# Designing a nanobody against a Xanthomonas oryzae DUF4123 domain-containing protein

Target: MDMAIADTAPQAMEHGQIQRTCAWIFSNAPVGELARHLATTAIARHLPSHKARWLRYYDPLVADLFWQACAPEQLAYFLRDIACLAYIDRWQTLQVVRPPDSCVPAAALPATAWERLDGIGALNQAWARARCAGMDIAPAQFSAAAAAVQHGCRQGVRPGPGLDLFAWQAVHLGPGFYRHRQVQALLEQVSAGEDYTELANQVDDAHWQGIAMETGKFLAPSTQERMTP

Starting nanobody, numbered sequentially: QVQLQESGGGLVQPGGSLRLSCAASGSISSASIMGWYRQAPGKQREQVATILGNGSANYADSVKGRFTISRDNAKNTVYLQMNSLKPEDTAVYYCNAVYFTFRLRLTDSWGQGTQVTVSS

The predicted pose of the binder on its target:
Amino acid sequence: MDMAIADTAPQAMEHGQIQRTCAWIFSNAPVGELARHLATTAIARHLPSHKARWLRYYDPLVADLFWQACAPEQLAYFLRDIACLAYIDRWQTLQVVRPPDSCVPAAALPATAWERLDGIGALNQAWARARCAGMDIAPAQFSAAAAAVQHGCRQGVRPGPGLDLFAWQAVHLGPGFYRHRQVQALLEQVSAGEDYTELANQVDDAHWQGIAMETGKFLAPSTQERMTP
Amino acid sequence: QVQLQESGGGLVQPGGSLRLSCAASGSISSASIMGWYRQAPGKQREQVATILGNGSANYADSVKGRFTISRDNAKNTVYLQMNSLKPEDTAVYYCNAVYFTFRLRLTDSWGQGTQVTVSS
């Protein structure tokens, strides 16, 4: 098995750290074929908007959420001719992603995967804000926050200020905050076409603090404990 | 908006010690940056010390080794222990908190200040 190393993010200055190596790719394919594969698969058509999008699946700040969003068909496509892809995650833990044993490759990401991927920017901003203030966020908590953001997207919380706010609340209040009865009432209005930012701003910080105090009651250990290692 | 209440200022002789306290009303979670700044007459306000939610602290060079910042997240309080005080430490000391609210508003809150005077 030949090894190829891809260094695709030599500086990650916007996240408060400098990273020089993004990922290691283990493959028997010639390096030129791997380079063309990476260049080809890094650009995907975003189904909701029909615009081309840059998929930075080799970036550790994207990889942990991107690979979770892939079904076996996408894993087979993106890891075509690759034995495994390895990276150091944001918790300094080695992660290894492998293609499935057999599966028909499919390049197109379904709408449900795009819901999760569209939240990566908002989650990374929430992560950065929390980390800059010295807040410790466990991998399981962050993975649960990603699931919460995906739920918000499904309820109609749109990319932009609304999703940024929802992601921050999932990190800061806790990933189960959206199950609170008052937040469910807001999300019902969002589903009817209202703007989450406007609705959430009508709830003052004292009421949000009350929601935070109660949010631990709504965490479902079996669901959230199984999101990531 | 959070209100900051400073205490512990006063008059002290050179080489003496004071401990400043700053209590925050409302919830400032560990996702906040708290600190102490000072302003002497006719001078610009300067950073003295800052502290993150996890206890990581930074100090101005002029106070390193003499001042210690600490925080108690359960009490929403930040402290500045000032030892080996010098006349040049004479200033109004302000407590500061920078944080994002639960509604994702960046807030920069300041106390009213407490006078520290170091003289014989």
């Amino acid at each position: 098995m030949d090894m190829a190393i891809a260094d695709t993010a030599p500086q990650a200055m916007e996240h408060g750290q400098i990273q020089r190596t993004c990922a290691w790719i283990f493959s028997n394919a010639p390096v030129g074929e791997l380079a063309r594969h990476l260049a080809t698969t890094a650009i995907a058509r975003h189904l909701p908007s029909h615009k081309a999008r840059w998929l930075r699946y080799y970036d550790p700040l994207v990889a942990d959420l991107f690979w979770q969003a892939c079904a076996p068909e996408q894993l087979a496509y993106f890891l075509r001719d690759i034995a495994c892809l390895a990276y150091i995650d944001r918790w300094q833990t080695l992660q290894v992603v492998r293609p499935p044993d057999s599966c028909v490759p499919a390049a197109a990401l379904p709408a449900t995967a795009w819901e999760r991927l569209d939240g990566i920017g908002a989650l990374n901003q929430a992560w950065a804000r929390a980390r800059c203030a010295g807040m410790d966020i466990a991998p399981a908590q962050f993975s649960a926050a990603a699931a919460a953001v995906q739920h918000g997207c499904r309820q109609g919380v749109r990319p932009g200020p609304g999703l940024d706010l929802f992601a921050w609340q999932a990190v800061h209040l806790g990933p189960g905050f959206y199950r609170h009865r008052q937040v469910q009432a807001l999300l019902e209005q969002v589903s009817a076409g209202e703007d989450y930012t406007e609705l959430a701003n009508q709830v003052d910080d004292a009421h949000w603090q009350g929601i935070a105090m109660e949010t631990g009651k709504f965490l479902a250990p079996s669901t959230q404990e199984r999101m990531t290692p | 908006q959070v209100q900051l209440q400073e205490s512990g200022g006063g008059l002290v002789q050179p080489g003496g010690s004071l401990r400043l306290s700053c209590a925050a009303s409302g919830s400032i979670s560990s996702a906040s940056i708290m600190g102490w700044y000072r302003q002497a007459p006719g001078k610009q306000r300067e950073q003295v010390a800052t502290i993150l939610g996890n206890g990581s602290a930074n100090y101005a060079d002029s106070v390193k080794g003499r001042f210690t910042i600490s925080r108690d997240n359960a009490k929403n309080t930040v402290y500045l222990q000032m030892n080996s005080l010098k006349p040049e430490d004479t200033a109004v000391y302000y407590c500061n908190a920078v944080y994002f609210t639960f509604r994702l508003r960046l807030t920069d809150s300041w106390g009213q200040g407490t006078q520290v005077t170091v003289s014989s």

All structures and binding effects here are predictions from computer-built interfaces, not measurements.

## S27H, T101W, F102S and R103W

The binder's S27 touches target Q209. In CDR3, T101 hydrogen-bonds through its backbone to target W168, F102 lies against target H172, L173, W208 and Q209, and R103 forms a salt bridge with target D205. What happens to predicted affinity with these four mutations?

It falls sharply, and no reliable pose emerges. Losing both the ring and the salt bridge is a plausible cause, though neither is tested alone here.

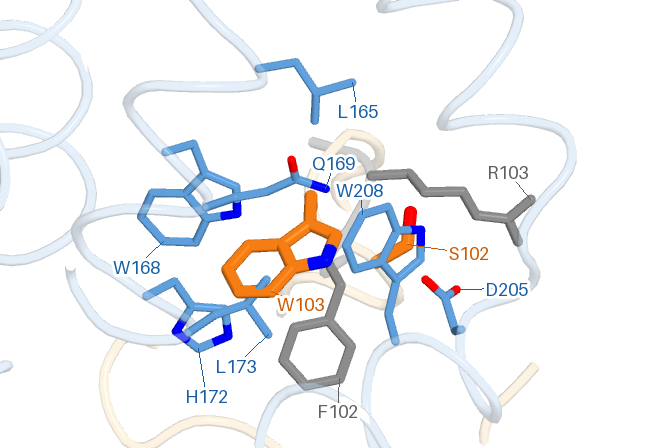
F102S and R103W overlaid on the earlier pose near target W168, D205 and W208, with old side chains gray, new ones orange and target residues blue. Throughout, dashed lines are the polar contacts of just the one model drawn; some don't hold up in repeat predictions, and the text doesn't count them.

## G53Y

G53, in CDR2, makes a backbone-to-backbone hydrogen bond with target A133. Which direction does predicted binding move with tyrosine here?

Upward, and this becomes the current lead. The bond persists and binder A31 now touches target W168. The tyrosine ring gains no contact itself, so its benefit may be indirect.

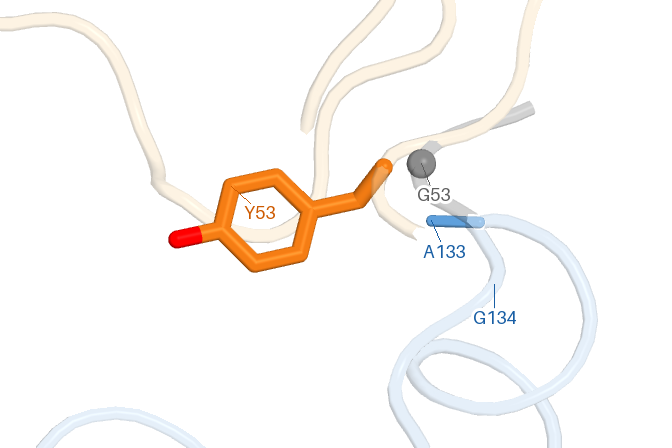
G53Y beside target A133 and G134.

## S30L, N54R, F100L and L104V

S30 hydrogen-bonds to target H172, and N54 touches target G134. F100 and L104 both rest on target R129 and W168, with L104 also reaching D164 and L165. Would these mutations make predicted binding worse or better?

Much worse, with no dependable pose. Shrinking two hydrophobic side chains may leave W168 poorly covered, but the CDR1 and CDR2 changes could also contribute.

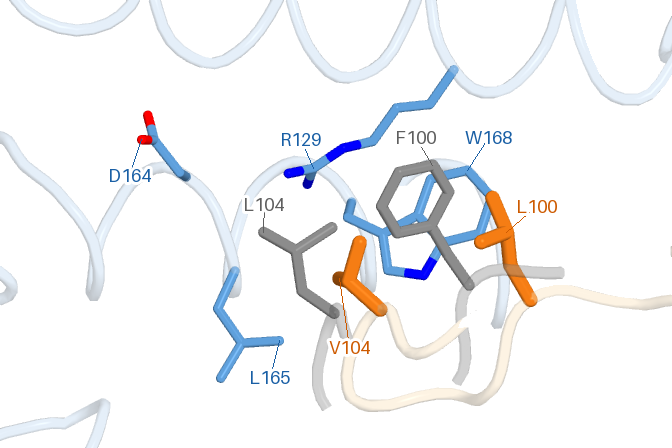
L104V and F100L with target R129, D164, L165 and W168.

## F100W, T101Y, F102L and L104E

All four CDR3 positions contact the target's helices, with F100, T101 and L104 meeting at its W168. What outcome would you anticipate?

A steep predicted decline, without a trustworthy pose. Glutamate at 104 might suffer beside the target's acidic D164 and hydrophobic L165, while the larger rings could crowd the loop.

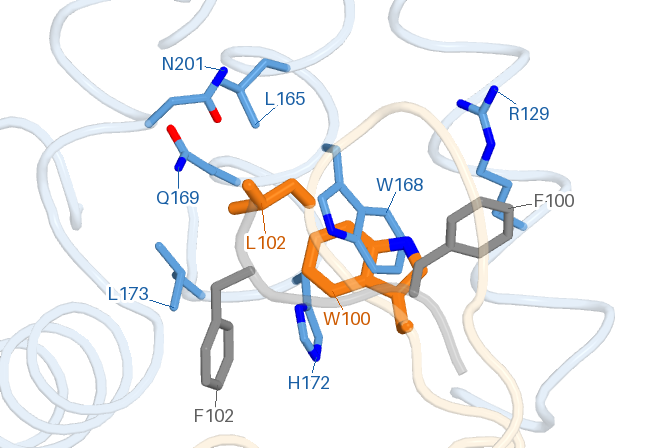
F102L and F100W overlaid on the earlier pose near target R129, W168 and H172.

## F100M and F102L

F100 covers target R129 and W168, while F102 sits against target H172, L173, W208 and Q209. Does a variant without these rings bind more tightly than the current lead?

No, predicted binding is weaker. L102 retains the same partners, while M100 keeps W168 but trades R129 for target M13. Flat rings probably fit these surfaces better than aliphatic chains, though either mutation could be responsible.

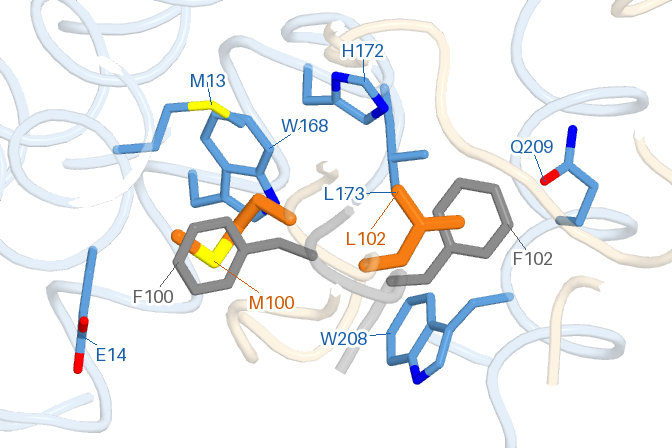
F102L and F100M with target M13, W168, H172 and W208.

## F102Y

Besides its ring contacts, F102 has a backbone hydrogen bond to target Q169. Does adding a hydroxyl compromise predicted binding?

No, it roughly matches the current lead, which stays. Y102 keeps those contacts and adds a hydrogen bond to target Q209, perhaps only repaying the cost of drawing the hydroxyl out of water.

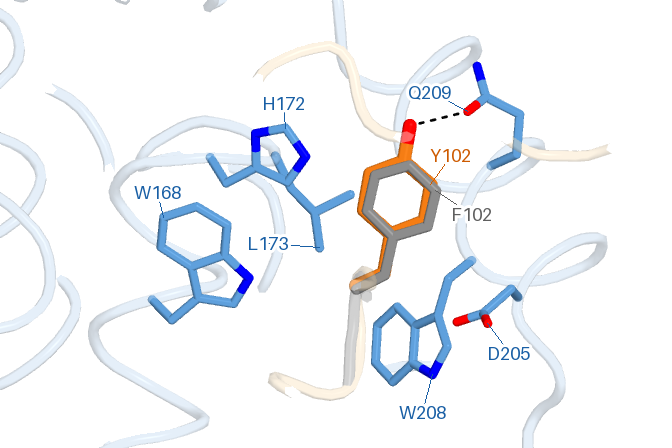
F102Y among target H172, L173, W208 and Q209.

## S32Y and F102N

S32, in CDR1, grazes target A133, while F102 nestles beside target L173 and W208. What happens to predicted affinity with this pair?

It drops steeply, and the pose is unresolved. Small, polar asparagine seems a poor substitute for the ring, although the added bulk at 32 may also matter.

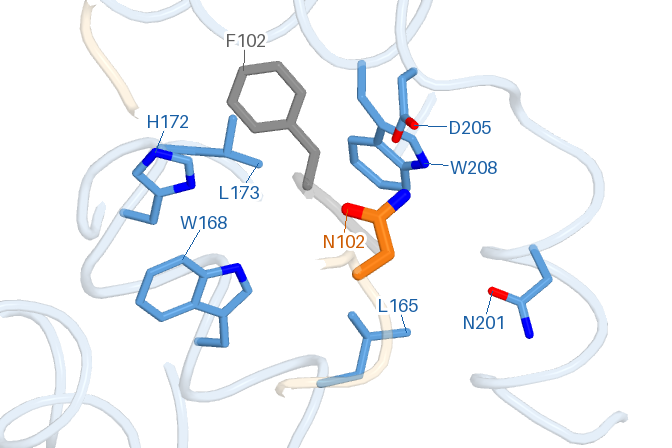
F102N overlaid on the earlier pose near target H172, L173 and W208.

## A31G, I33V, F100Y and F102Y

In CDR1, A31 touches target M135 and W168, and I33 touches target A133. F100 and F102 flank the helix bearing W168. Which way does predicted binding move?

Upward, and all four mutations enter the current lead. G31 only skims the target, V33 and Y100 keep their partners, and Y102 adds target D205. Since F102Y alone was neutral, the gain probably involves the other mutations, but the contacts do not reveal which.

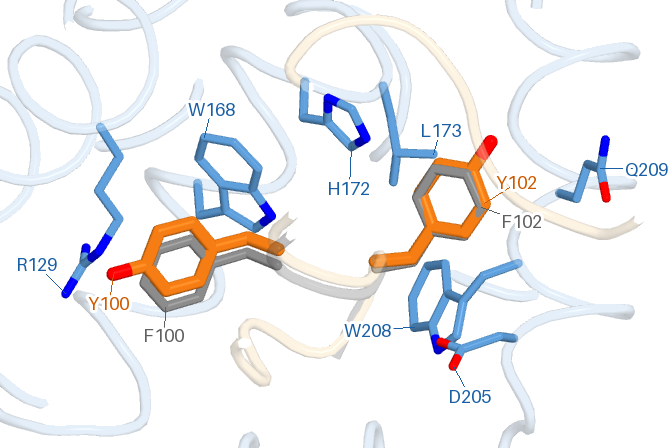
F102Y and F100Y with target R129, W168, H172 and W208.

## N58D

N58, in CDR2, has no lasting target contact. Would a negative charge here make predicted binding worse or better?

Neither, and the mutation is not kept. D58 also stays clear of the target, which likely explains the indifference.

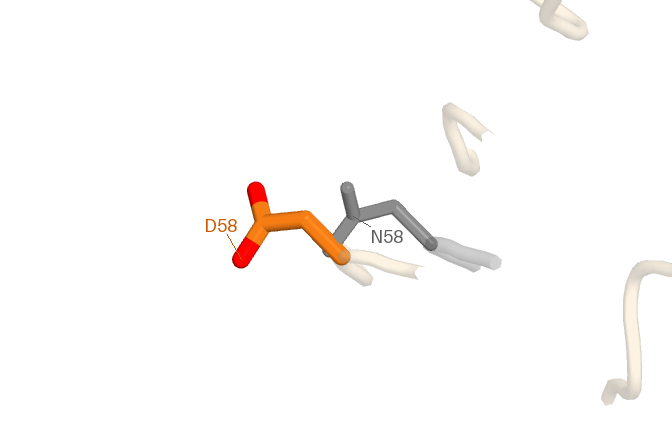
N58D, with no target residue close enough to draw.

## G31K and Y102E

G31 brushes target A133 and M135, while Y102 contacts target H172, L173, D205, W208 and Q209. What would you expect from charging both positions?

A large predicted decline. The binder adopts a different pose, with K31 grazing target F26 and E102 making no stable contact. Glutamate probably suits neither the hydrophobic patch nor nearby D205, and lysine may add crowding.

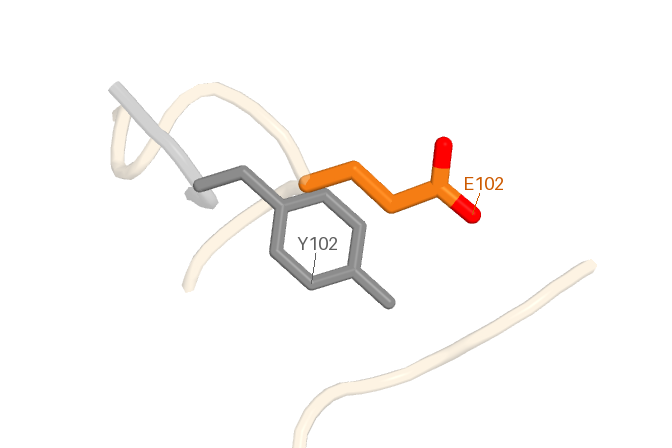
Y102E, with the earlier binder overlaid on the variant's pose and no target residue close enough to draw.

## S32K and R103I

S32 lightly touches target A133. R103 lies along target N201, D204 and W208, hydrogen-bonding to the N201 backbone and pairing with D205. Does this variant bind more tightly?

No, binding is predicted to weaken. K32 grazes target C132, and I103 touches N201 and W208 without arginine's polar bonds. The pose shifts: binder Q1 gains a backbone hydrogen bond to D205, but S29 and S30 release target H172, and V33 leaves A133. The lost salt bridge is a likely contributor.

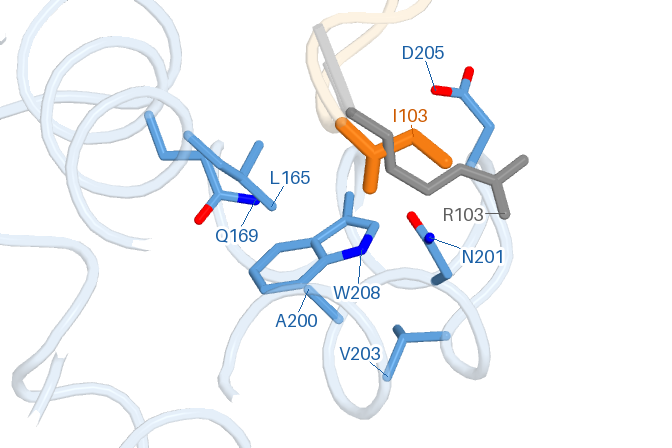
R103I near target N201, D205 and W208.

## S30T, L52T, Y100D and T101A

The backbone of S30 bonds to target H172, and L52 covers target A133 and G134. Y100 and T101 both engage target W168. Do these mutations compromise predicted binding?

Yes, severely, leaving no credible pose. Aspartate could in principle pair with target R129, but stripping nonpolar surface from 52 and 100 may cost far more.

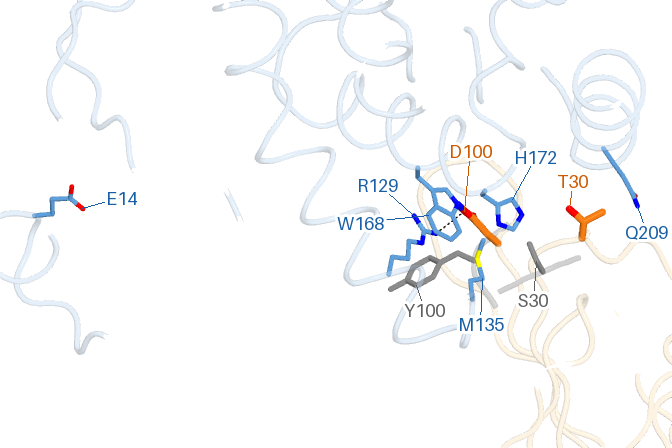
Y100D and S30T with target R129, W168 and H172.

## S29V

S29, in CDR1, touches and hydrogen-bonds to target H172. What happens to predicted affinity without its hydroxyl?

It holds steady, and the current lead keeps serine. V29 makes no lasting contact, suggesting that this hydrogen bond contributes little.

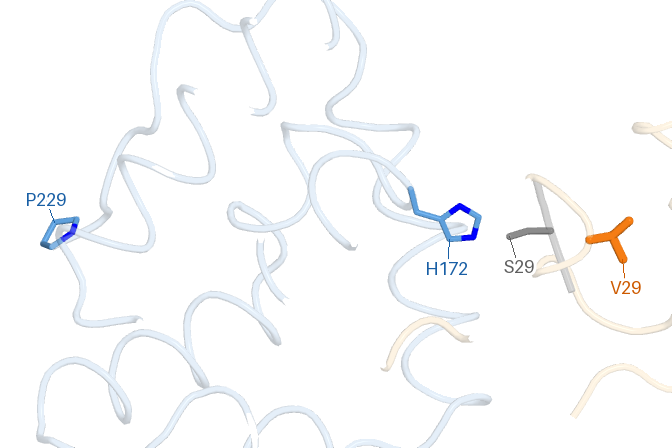
S29V near target H172 and P229.

## S29K, L52N, Y53V and R103D

S29 meets target H172, L52 and Y53 sit against target A133, and R103 pairs with target D205. Which direction does predicted binding take?

Sharply downward, with no convincing pose. Aspartate at 103 would face the target's D204 and D205, so repulsion is plausible, possibly compounded by the CDR2 changes.

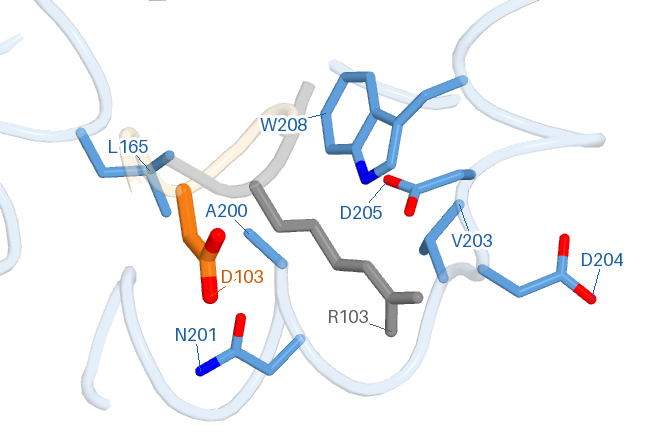
R103D overlaid on the earlier pose near target D204, D205 and W208.

## G26F, S27R, Y100R and Y102W

In CDR1, G26 grazes target Q209 and S27 touches target D205. Y100 lies on target R129 and W168, and Y102 beside target W208. Would these larger side chains make predicted binding worse or better?

Far worse, and the pose is uncertain. R100 may be repelled by R129 and tryptophan may overfill the site at 102, but the effects cannot be separated.

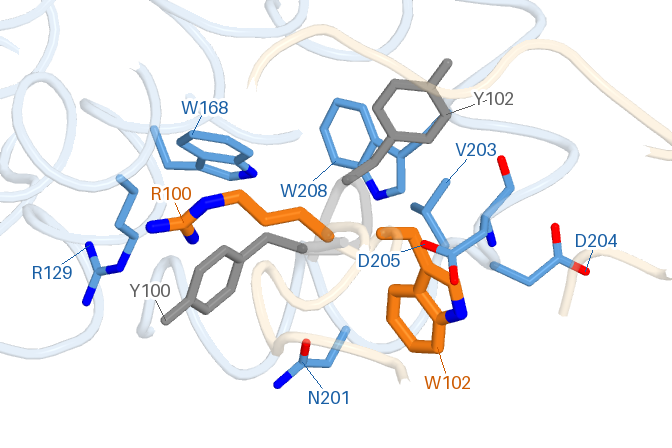
Y102W and Y100R overlaid on the earlier pose near target R129, W168 and W208.

## S56N and V98R

Neither S56 in CDR2 nor V98 in CDR3 keeps a contact with the target. What outcome would you anticipate?

A predicted improvement, and both mutations join the current lead. Neither new side chain engages the target steadily, so the contacts leave this gain unexplained.

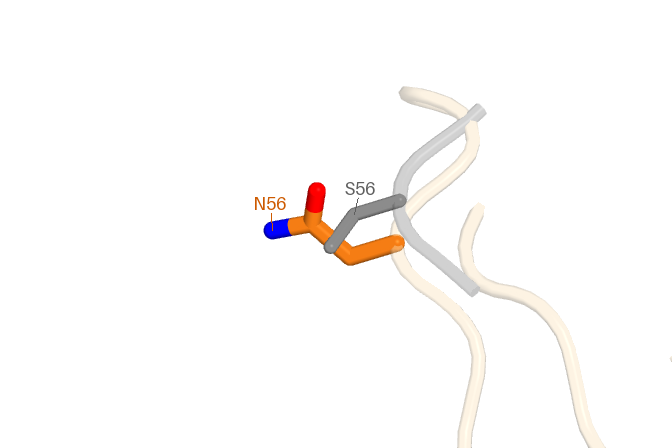
S56N, with no target residue close enough to draw.

## S30Q and L104P

S30 skims target M135 and H172, while L104 fits against target R129, D164, L165 and W168. Does this variant bind more tightly than the current lead?

No, predicted binding is far weaker, with no reliable pose. Proline shortens the side chain and constrains the backbone, which could distort CDR3, though S30Q may share the responsibility.

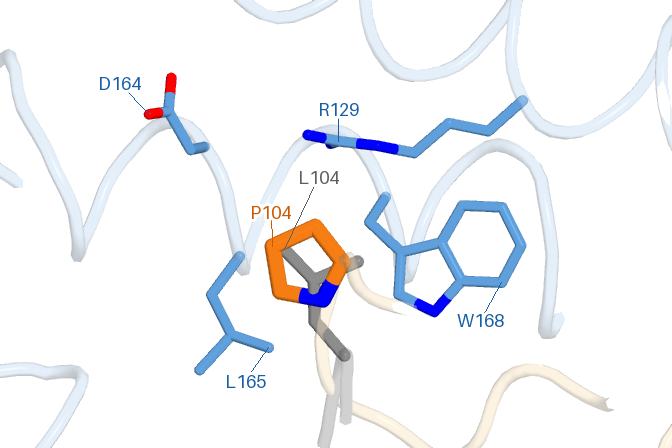
L104P with target R129, D164, L165 and W168.

## What this target wants from a binder

The best design carries A31G, I33V, G53Y, S56N, V98R, F100Y and F102Y. It is predicted to bind far better than the start, with moderate confidence in the modelled interface.

Final sequence: QVQLQESGGGLVQPGGSLRLSCAASGSISSGSVMGWYRQAPGKQREQVATILYNGNANYADSVKGRFTISRDNAKNTVYLQMNSLKPEDTAVYYCNARYYTYRLRLTDSWGQGTQVTVSS

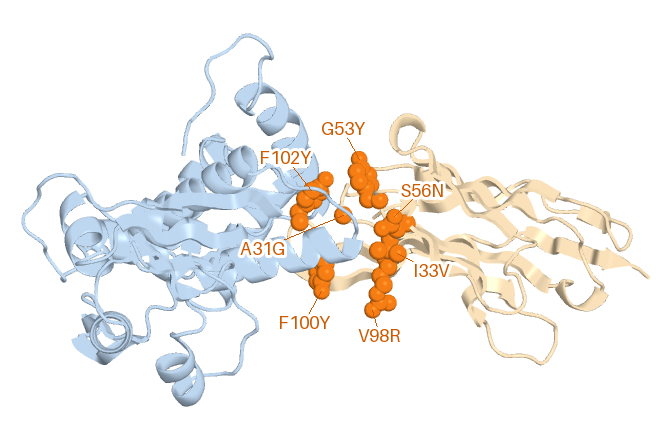
The final complex, with the target pale blue, the binder pale orange and side chains that differ from the start as orange spheres.

The predictions favor an interface carried by binder positions 100 to 104. They favor phenylalanine or tyrosine at 100, against target R129 and W168, and at 102, against target H172, L173 and W208. T101 bonds through its backbone to W168, arginine at 103 complements the target's acidic D204 and D205, and leucine at 104 covers its L165 and W168.

In support, binder V33, L52, Y53 and N54 hold target A133 and G134, with tyrosine favored over glycine at 53. Positions 29 and 58 each tolerate the substitution tried, and the pair N56 and R98 helps without steady contact.

The predictions argue against nonaromatic residues at 100 or 102, against removing the positive charge at 103, and against shortening or charging 104. These warnings all come from combined mutations, so the evidence is stronger for preserving the CDR3 segment as a whole than for any single position.